# Redesigning a Nanobody Against a NusG-like Domain

The target is a NusG-like N-terminal domain-containing protein from *Roseburia intestinalis*.

Target sequence: MEQSLVWYPVQSNEERAYIVKNKWQLKKFNRIFGCEAFIYPALYVNFFGEFTPVDIKSISSYEKLGYKIIKL

Starting nanobody: QVQLQQSGGGLVQAGGSLRLSCAASGRISSIASVGWFRQAPGKEREFVGGILLVESYPTYADSVRGRFTISRDDAKATVYLQMNSLKPEDTAVYYCATETAVRYGSRRELVVIWGQGTQVTVSS

Structure prediction before any mutation:
């Protein structure tokens, strides 16, 4: 198997960010993804395989980057 | 669509410093994050640190925290890895990477783009 130092994988997935506003949404998020997240309100974004909480004010910035914003 | 060009590696004595560069070109407005990874001979590629570009918030692996610093120069579309207090165990090929969204009509897809790799060798 060849692994290029410069390669361009194409993955048929939508990039998603998750709004978690309260403890019930956090509990649902943790159950769905098998996580132990603690922070709300927050927008959760994938950061190289791990969900990272960011300020909910950043929603429009992530939308401009092409993220699909998901309400739980 | 997005290309990453690396520079700045080399040979350095233990205790020394190097700064790696990761210059982005192409559709750089689609870049949400930059990560640094390294792979030593006979080992798996490991995360070193990364930055969320919207927040300008860096994160580091425990093994490099306090010694390595990520910074950016938006005018040059470049992210840097400043490596201080280098140790022989930091010897590896270092890669930068980005996760970027690509549109196919109405669909958005995430792809990972890798730089070409830069050898860092730390002699005792």
């Amino acid at each position: 198997m060849e692994q290029s130092l410069v390669w361009y994988p194409v993955q048929s997935n939508e990039e998603r960010a998750y709004i978690v506003k309260n403890k019930w949404q956090l509990k649902k998020f943790n159950r769905i993804f098998g996580c132990e997240a603690f922070i709300y309100p927050a927008l959760y974004v994938n950061f190289f395989g791990e969900f990272t909480p960011v300020d909910i004010k950043s929603i429009s910035s992530y939308e401009k980057l092409g993220y699909k914003i998901i309400k739980l | 669509q997005v290309q990453l060009q690396q520079s700045g590696g080399g040979l350095v004595q233990a205790g020394g410093s190097l700064r790696l560069s990761c210059a982005a070109s192409g559709r750089i407005s689609s870049i949400a994050s930059v990560g640094w990874f390294r792979q030593a001979p006979g080992k798996e590629r490991e995360f070193v640190g990364g930055i969320l570009l919207v927040e300008s918030y860096p994160t580091y692996a425990d093994s490099v925290r306090g010694r390595f610093t990520i910074s950016r120069d938006d005018a040059k579309a470049t992210v840097y890895l400043q490596m201080n207090s280098l140790k022989p165990e930091d010897t590896a090929v270092y890669y930068c990477a980005t996760e970027t969204a690509v549109r196919y009509g109405s669909r958005r897809e995430l792809v990972v783009i890798w730089g070409q790799g830069t050898q860092v060798t730390v002699s005792s």

Nothing here was measured at the bench: the structures and the binding outcomes alike are computational predictions. Residues are numbered sequentially along each chain, not by an antibody scheme.

## V34A + G35E

In silico, the V34A + G35E variant's affinity declined relative to the parent sequence, which here was the starting nanobody. Both positions sit in CDR1. Val34 and Gly35 had each made only slight contact with the target's Phe48, and the variant could not be placed on the target with confidence. Glutamate brings both bulk and negative charge to a spot that had held no side chain beside an aromatic ring, which may be the problem, though the pair was not separated. The parent sequence stayed as it was.

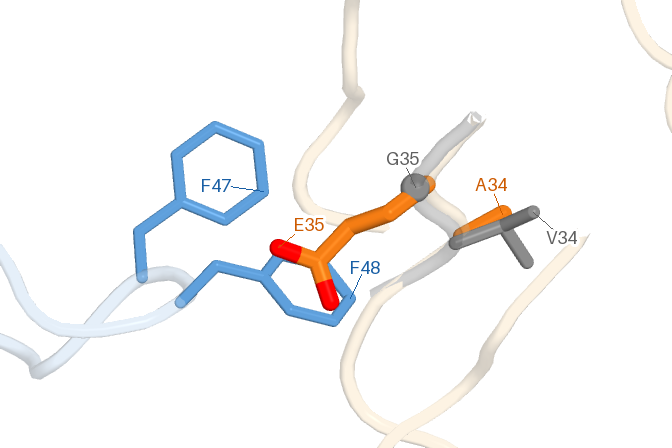
V34A + G35E laid onto the earlier pose, with the old side chains in gray, the new ones in orange and the target's Phe47 and Phe48 in blue. Each close-up shows one of several predicted models, with close polar atoms joined by dashes; the description keeps to bonds found in a majority of the models.

## Y57K + S106G

It would seem that Y57K + S106G left predicted affinity for the target higher. Tyr57 is in CDR2 and Ser106 in CDR3, and neither had a lasting contact with the target before or after the change. The modelled pose shifted, and the binder's Ala97 now rested against the target's Phe48. That extra contact may have helped, but the contacts do not show how either change produced it. The design became the new parent sequence.

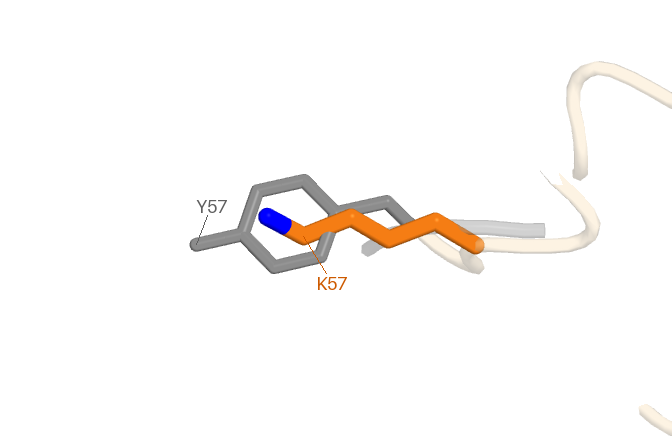
The Y57K change in CDR2, with no target residue close enough to be drawn.

## E55D + R107S + E109V

For E55D + R107S + E109V, predicted target affinity versus the parent sequence was lower. Position 55 is in CDR2, the other two in CDR3. Asp55 kept everything Glu55 had: contact with the target's Val54 and Tyr62, and hydrogen bonds to Ser58 and Tyr62. The CDR3 changes cost more. Arg107 had touched the target's Glu14, and Glu109 had touched Asn13; Ser107 and Val109 held neither. Glu99 also lost its contact with Phe47, while Lys57 gained one with Thr52. Giving up a positive charge beside an acidic residue is a plausible part of the loss. The parent sequence was kept.

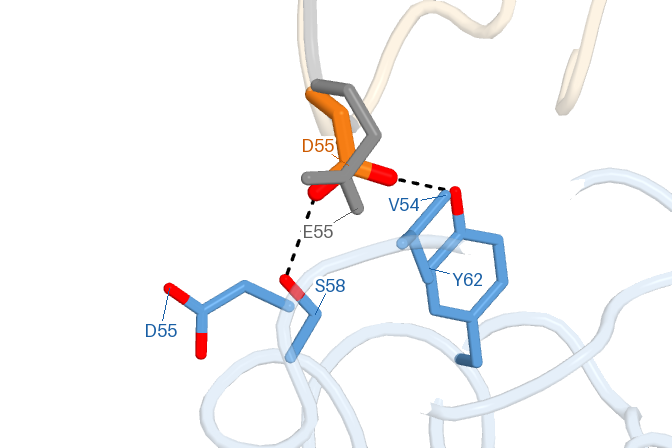
The E55D change beside the target's Val54, Asp55, Ser58 and Tyr62.

## S33Y + V34A + E99D

The predicted binding call for S33Y + V34A + E99D against the target was a loss, and a large one. The first two positions are in CDR1, the third in CDR3. In the parent sequence, Ser33 sat against the target's Phe47, Val34 lightly touched Phe47 and Phe48, and Glu99 contacted both rings while its side chain hydrogen-bonded to the backbone of Phe48. The variant had no reliable placement. Tyrosine is much larger than serine, and aspartate is shorter than glutamate, so a poorer fit is a reasonable guess, with no way to divide the blame. The parent sequence was unchanged.

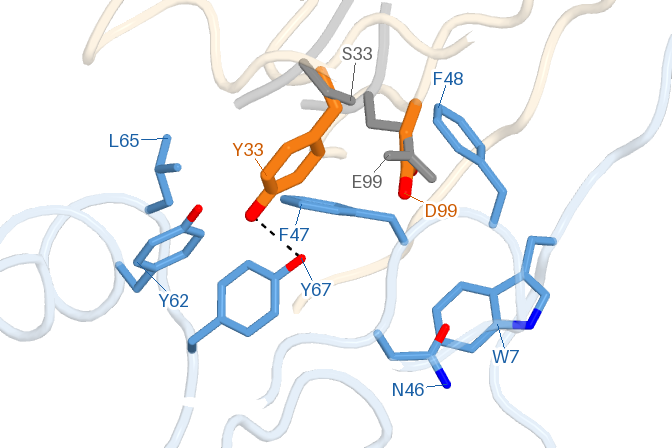
S33Y and E99D near the target's Trp7, Asn46, Phe47, Phe48, Tyr62, Leu65 and Tyr67.

## V112E

The V112E variant showed far poorer binding in the model. Val112 lies late in CDR3, where it had made light contact with the target's Phe48. With glutamate there, the prediction no longer settled on a trustworthy pose. This was a single change, so the loss belongs to it: a negative charge probably suits the neighborhood of a nonpolar ring less well than valine does. The parent sequence carried on.

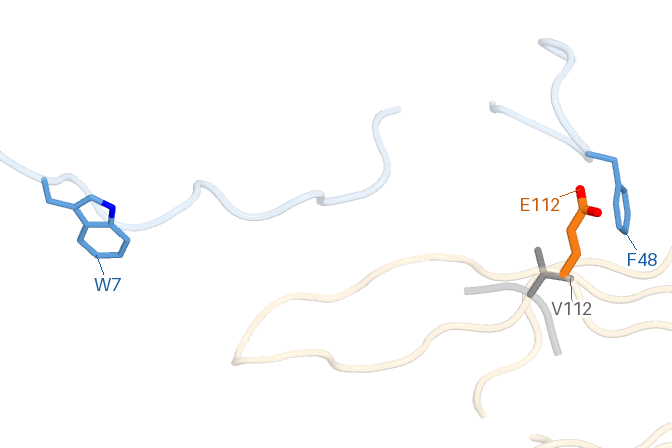
The V112E change near the target's Trp7 and Phe48.

## L110I

In silico, the L110I variant's affinity improved over the parent sequence. Leu110, in CDR3, had rested against the target's Glu15. Ile110 kept that contact and added one with Tyr67 as the pose shifted. Leucine and isoleucine are equally greasy and nearly equal in size, so the gain more likely reflects shape than any new chemistry. L110I was carried forward.

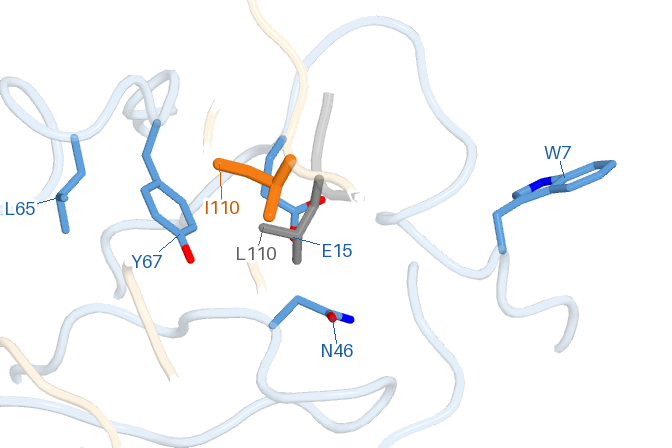
The L110I change near the target's Trp7, Glu15, Asn46, Leu65 and Tyr67.

## E55D + A101F + R108M

It would seem that E55D + A101F + R108M left predicted affinity for the target higher. Position 55 is in CDR2; 101 and 108 are in CDR3. Asp55 again kept the hydrogen bonds to Ser58 and Tyr62 and the contact with Val54, and it also touched Tyr62. Ala101 had only grazed the target's Leu65, whereas Phe101 lay against Leu65, Gly66 and Tyr67. Position 108 made only weak contacts either way. Elsewhere, Lys57 gained Thr52, while Val54 lost Ser61 and Ile110 lost Tyr67. The new aromatic surface at 101 is the most visible addition, though the three changes were not tested apart. Together they formed the new parent sequence.

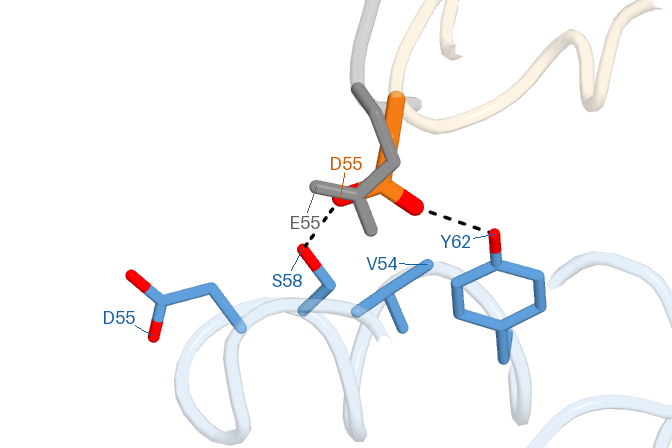
The E55D change beside the target's Val54, Asp55, Ser58 and Tyr62.

## S30Y + G50W + V54Y

For S30Y + G50W + V54Y, predicted target affinity versus the parent sequence was much lower. Ser30 is in CDR1, and Gly50 and Val54 are in CDR2. Ser30 had brushed the target's Leu65, Gly50 had brushed Phe47, and Val54 had rested against Tyr62. No dependable pose emerged for the variant. Three small or medium residues became large aromatic ones, and crowding is the likely reason, without showing which change mattered most. The parent sequence remained in place.

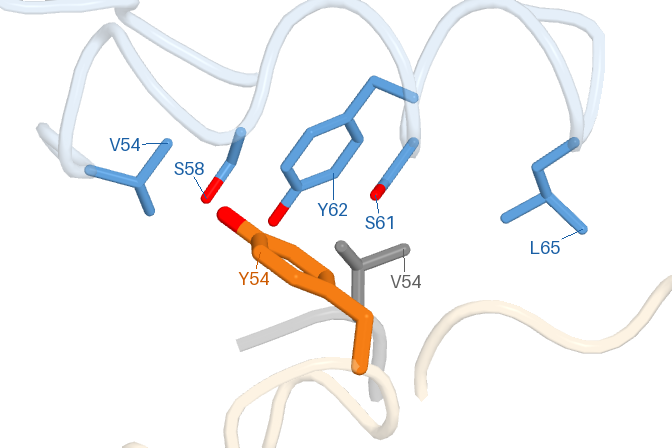
V54Y laid onto the earlier pose, near the target's Val54, Ser58, Ser61, Tyr62 and Leu65.

## S29F + S33P + V112G

The predicted binding call for S29F + S33P + V112G against the target was a loss, again a large one. Ser29 and Ser33 are in CDR1, Val112 in CDR3. Ser29 had touched the target's Leu65 lightly, Ser33 had sat against Phe47, and Val112 had made slight contact with Trp7 and Phe48. The modelled complex lost its confident placement. Proline restricts the backbone, and glycine removes valine's nonpolar side chain; either could have hurt. The parent sequence did not change.

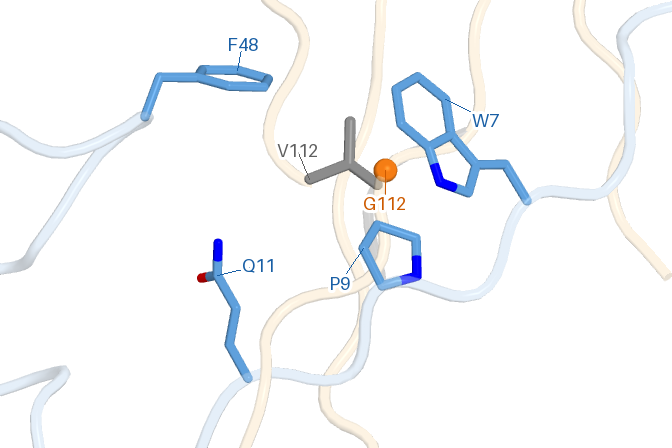
V112G laid onto the earlier pose, near the target's Trp7, Pro9, Gln11 and Phe48.

## D55L + A97L + M108Q

The D55L + A97L + M108Q variant showed far poorer binding, as predicted. Position 55 is in CDR2, the others in CDR3. Asp55 had hydrogen-bonded to the target's Ser58 and Tyr62, Ala97 had rested against Phe48, and Met108 had only light contact with Asn13 and Leu65. The variant's position on the target was uncertain. A leucine side chain cannot make the hydrogen bonds that aspartate made, a likely contributor, but the other two changes came with it. The parent sequence stood.

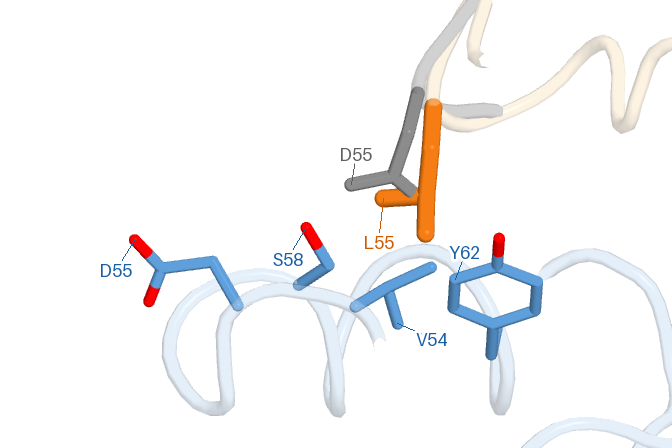
D55L laid onto the earlier pose, near the target's Val54, Asp55, Ser58 and Tyr62.

## F101P + V111T + V112A

In silico, the F101P + V111T + V112A variant's affinity declined sharply relative to the parent sequence. All three positions are in CDR3. Phe101 had covered the target's Leu65, Gly66 and Tyr67; Val111 had lightly met Trp7 and Tyr8, and Val112 had done the same with Trp7 and Phe48. The model could not place the variant securely. Each change trimmed nonpolar surface, which fits the loss without singling out a culprit. The parent sequence was retained.

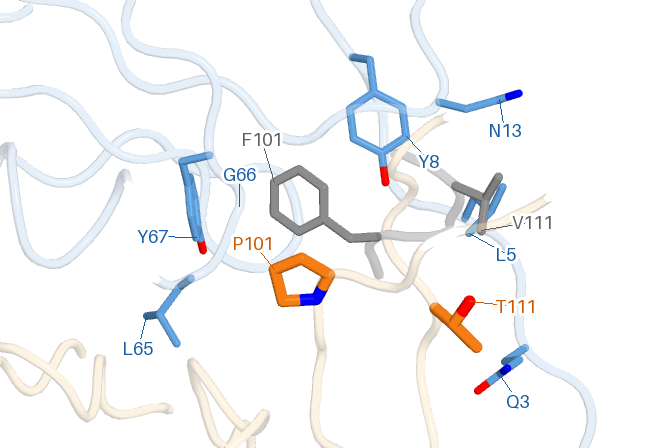
F101P and V111T near the target's Gln3, Leu5, Tyr8, Asn13, Leu65, Gly66 and Tyr67.

## T59M

It would seem that T59M left predicted affinity for the target higher. Thr59, at the far end of CDR2, had touched the target's Phe47. Met59 held that contact and reached Thr52 as well. The pose shifted, and the binder's own Phe47, a framework residue, came to rest against the target's Phe47. Methionine is longer and less polar than threonine, which probably suits this ring. T59M joined the parent sequence.

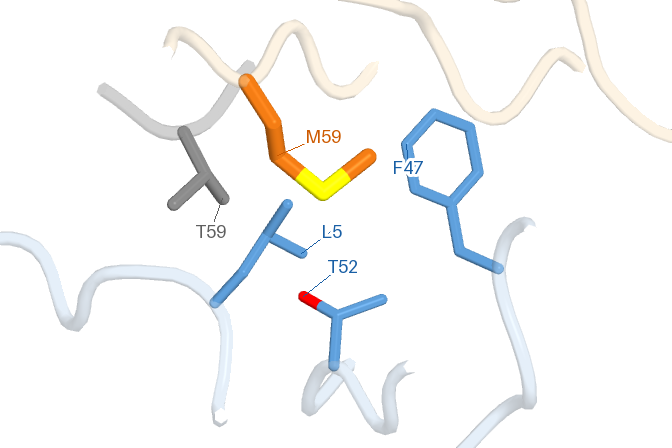
The T59M change near the target's Leu5, Phe47 and Thr52.

## L52Y

For L52Y, predicted target affinity versus the parent sequence was much lower. Leu52, in CDR2, had sat against the target's Phe47 and Thr52. With tyrosine in its place, the model found no convincing pose. Since nothing else changed, the loss traces to this position; tyrosine's greater bulk, its polar hydroxyl, or both may be poorly accommodated. The parent sequence was kept.

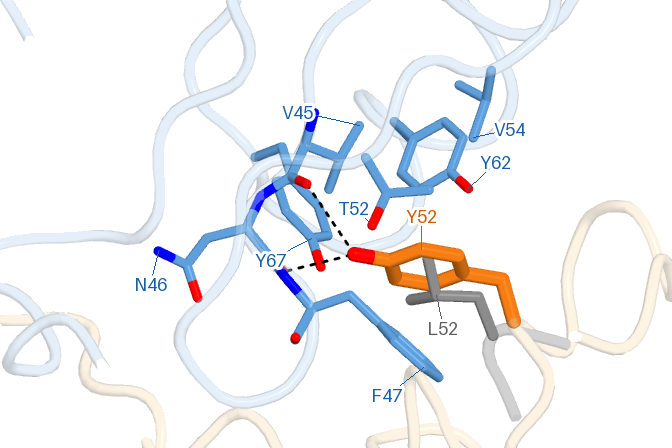
The L52Y change near the target's Val45, Asn46, Phe47, Thr52, Val54, Tyr62 and Tyr67.

## F101Y + V112P

The predicted binding call for F101Y + V112P against the target was a large loss. Both positions are in CDR3. Phe101 had contacted the target's Glu15, Leu65, Gly66 and Tyr67, and Val112 had rested on Phe48. The variant's pose was not reliable. Tyrosine differs from phenylalanine by one hydroxyl, whereas proline constrains the backbone, so V112P may be the more disruptive, but this design cannot settle it. The parent sequence was unaltered.

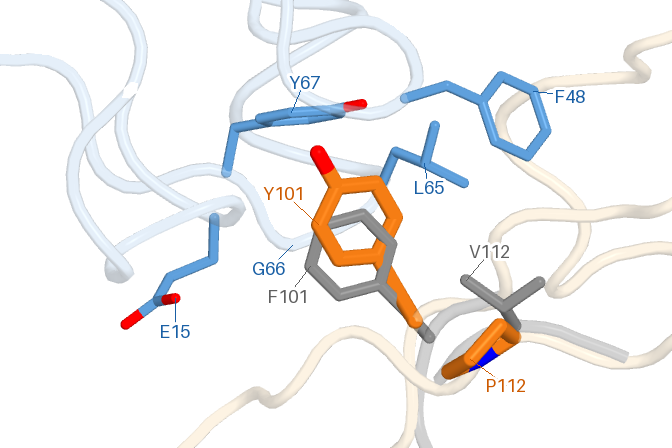
F101Y and V112P laid onto the earlier pose, near the target's Glu15, Phe48, Leu65, Gly66 and Tyr67.

## V112E, in the newer parent sequence

The V112E variant showed far poorer binding, by prediction, in this background too. Val112 now had a firmer contact with the target's Phe48 than when the change was first tried. Glu112 had no lasting contact with the target, and the pose moved. The same inference applies: a charged side chain is a poor replacement for valine beside a nonpolar ring. The parent sequence remained.

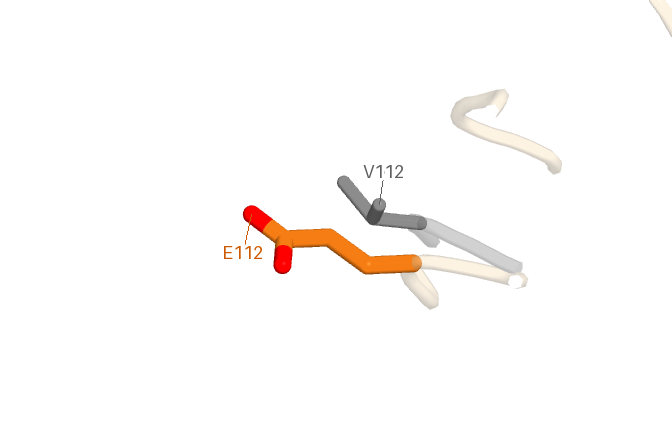
V112E with the old binder laid onto the new pose, where no target residue is close enough to be drawn.

## G35R

In silico, the G35R variant's affinity declined sharply relative to the parent sequence. Gly35, in CDR1, had only slight contact with the target's Phe48. No trustworthy placement was found with arginine there. As the only change, it carries the loss; a long, charged side chain probably does not fit where glycine had none. The parent sequence was unchanged.

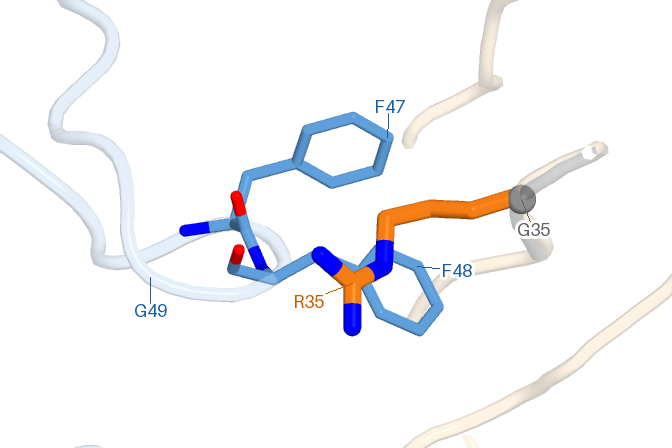
G35R laid onto the earlier pose, near the target's Phe47, Phe48 and Gly49.

## L52I + P58I + R107G

It would seem that L52I + P58I + R107G left predicted affinity for the target higher. Positions 52 and 58 are in CDR2, and 107 is in CDR3. Ile52 kept Leu52's contacts with the target's Phe47 and Thr52 and added Val54 and Tyr62. Neither 58 nor 107 had a steady target contact before or after. The pose shifted, and the binder's Asp55 gained a hydrogen bond to the backbone of the target's Asp55. The wider nonpolar contact at 52 is a plausible source of the gain, but the other changes cannot be ruled out. All three were carried forward.

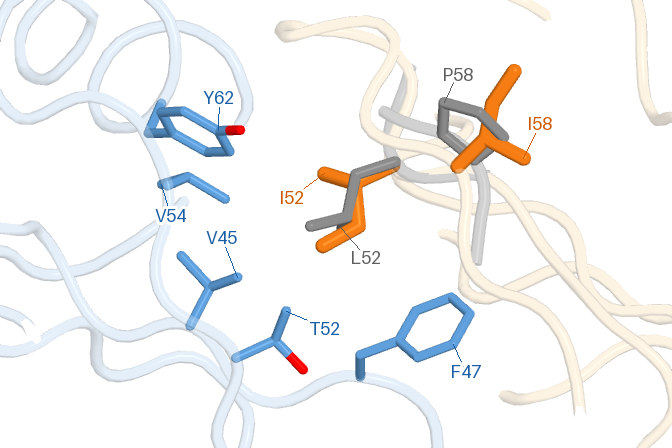
L52I and P58I with the old binder laid onto the new pose, near the target's Val45, Phe47, Thr52, Val54 and Tyr62.

## S29N + F101N

For S29N + F101N, predicted target affinity versus the parent sequence was much lower. Ser29 is in CDR1 and had lightly touched the target's Leu65; Phe101, in CDR3, had covered Glu15, Leu65, Gly66 and Tyr67. Neither asparagine kept a steady contact. As the pose shifted, Ala32 lost Tyr67, and Ile52 and Asp55 both lost Val54, while the binder's Val54 gained Leu65. Replacing an aromatic side chain with a small polar one probably explains much of this. The parent sequence stayed.

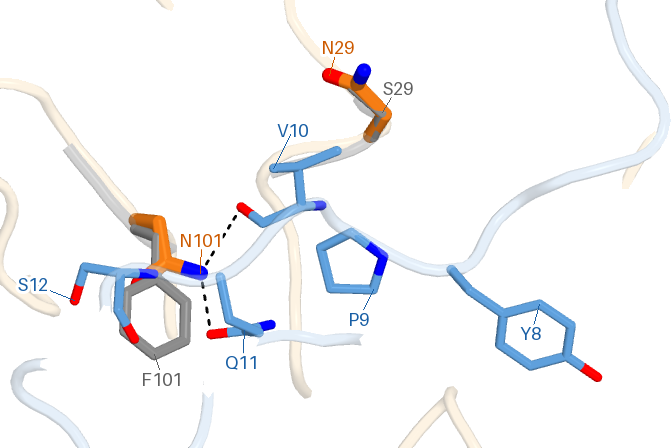
S29N and F101N with the old binder laid onto the new pose, near the target's Tyr8, Pro9, Val10, Gln11 and Ser12.

## The best design

The overall best was the design that added L52I + P58I + R107G, and its predicted binding was far better than the starting nanobody's.

Final nanobody: QVQLQQSGGGLVQAGGSLRLSCAASGRISSIASVGWFRQAPGKEREFVGGIILVDSKIMYADSVRGRFTISRDDAKATVYLQMNSLKPEDTAVYYCATETFVRYGGGMEIVVIWGQGTQVTVSS

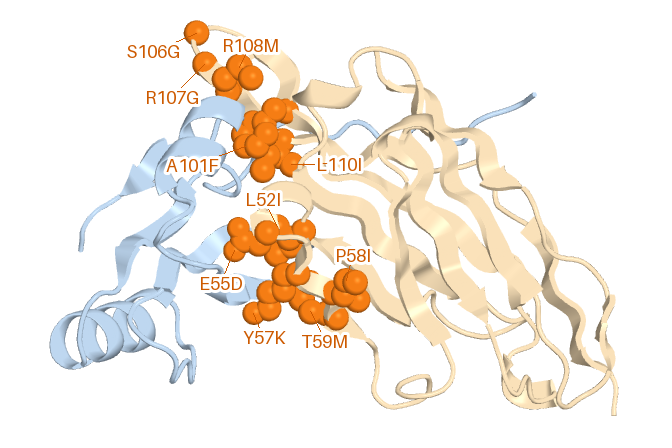
The whole final complex, with the target in pale blue, the binder in pale orange and the side chains that differ from the start as orange spheres.

## What this target wants from a binder

The predictions favor a nonpolar core around the target's Phe47 and Phe48, bordered by a few well-placed polar contacts. Position 52 favors a branched aliphatic residue: isoleucine arrived in a successful design, and tyrosine failed alone. Position 59 favors methionine over threonine, and position 110 isoleucine over leucine. Position 112 favors valine; glutamate failed alone twice, while glycine, alanine and proline appeared only in losing combinations.

At position 101, phenylalanine came in with a gain and covers Leu65, Gly66 and Tyr67. Proline, tyrosine and asparagine all lost there, but always with companions, so the verdict on tyrosine is especially open. Position 55 favors an acidic residue that can hydrogen-bond to Ser58 and Tyr62, and Glu99 is best left to hold the backbone of Phe48, though its one replacement was not tested alone.

The predictions advise against charge or bulk at position 35, where arginine failed alone, and urge caution with large or rigid residues at position 33. Changes away from the contacts, such as those at 57, 58, 106 and 107, can accompany gains, but here their individual effects remain unknown.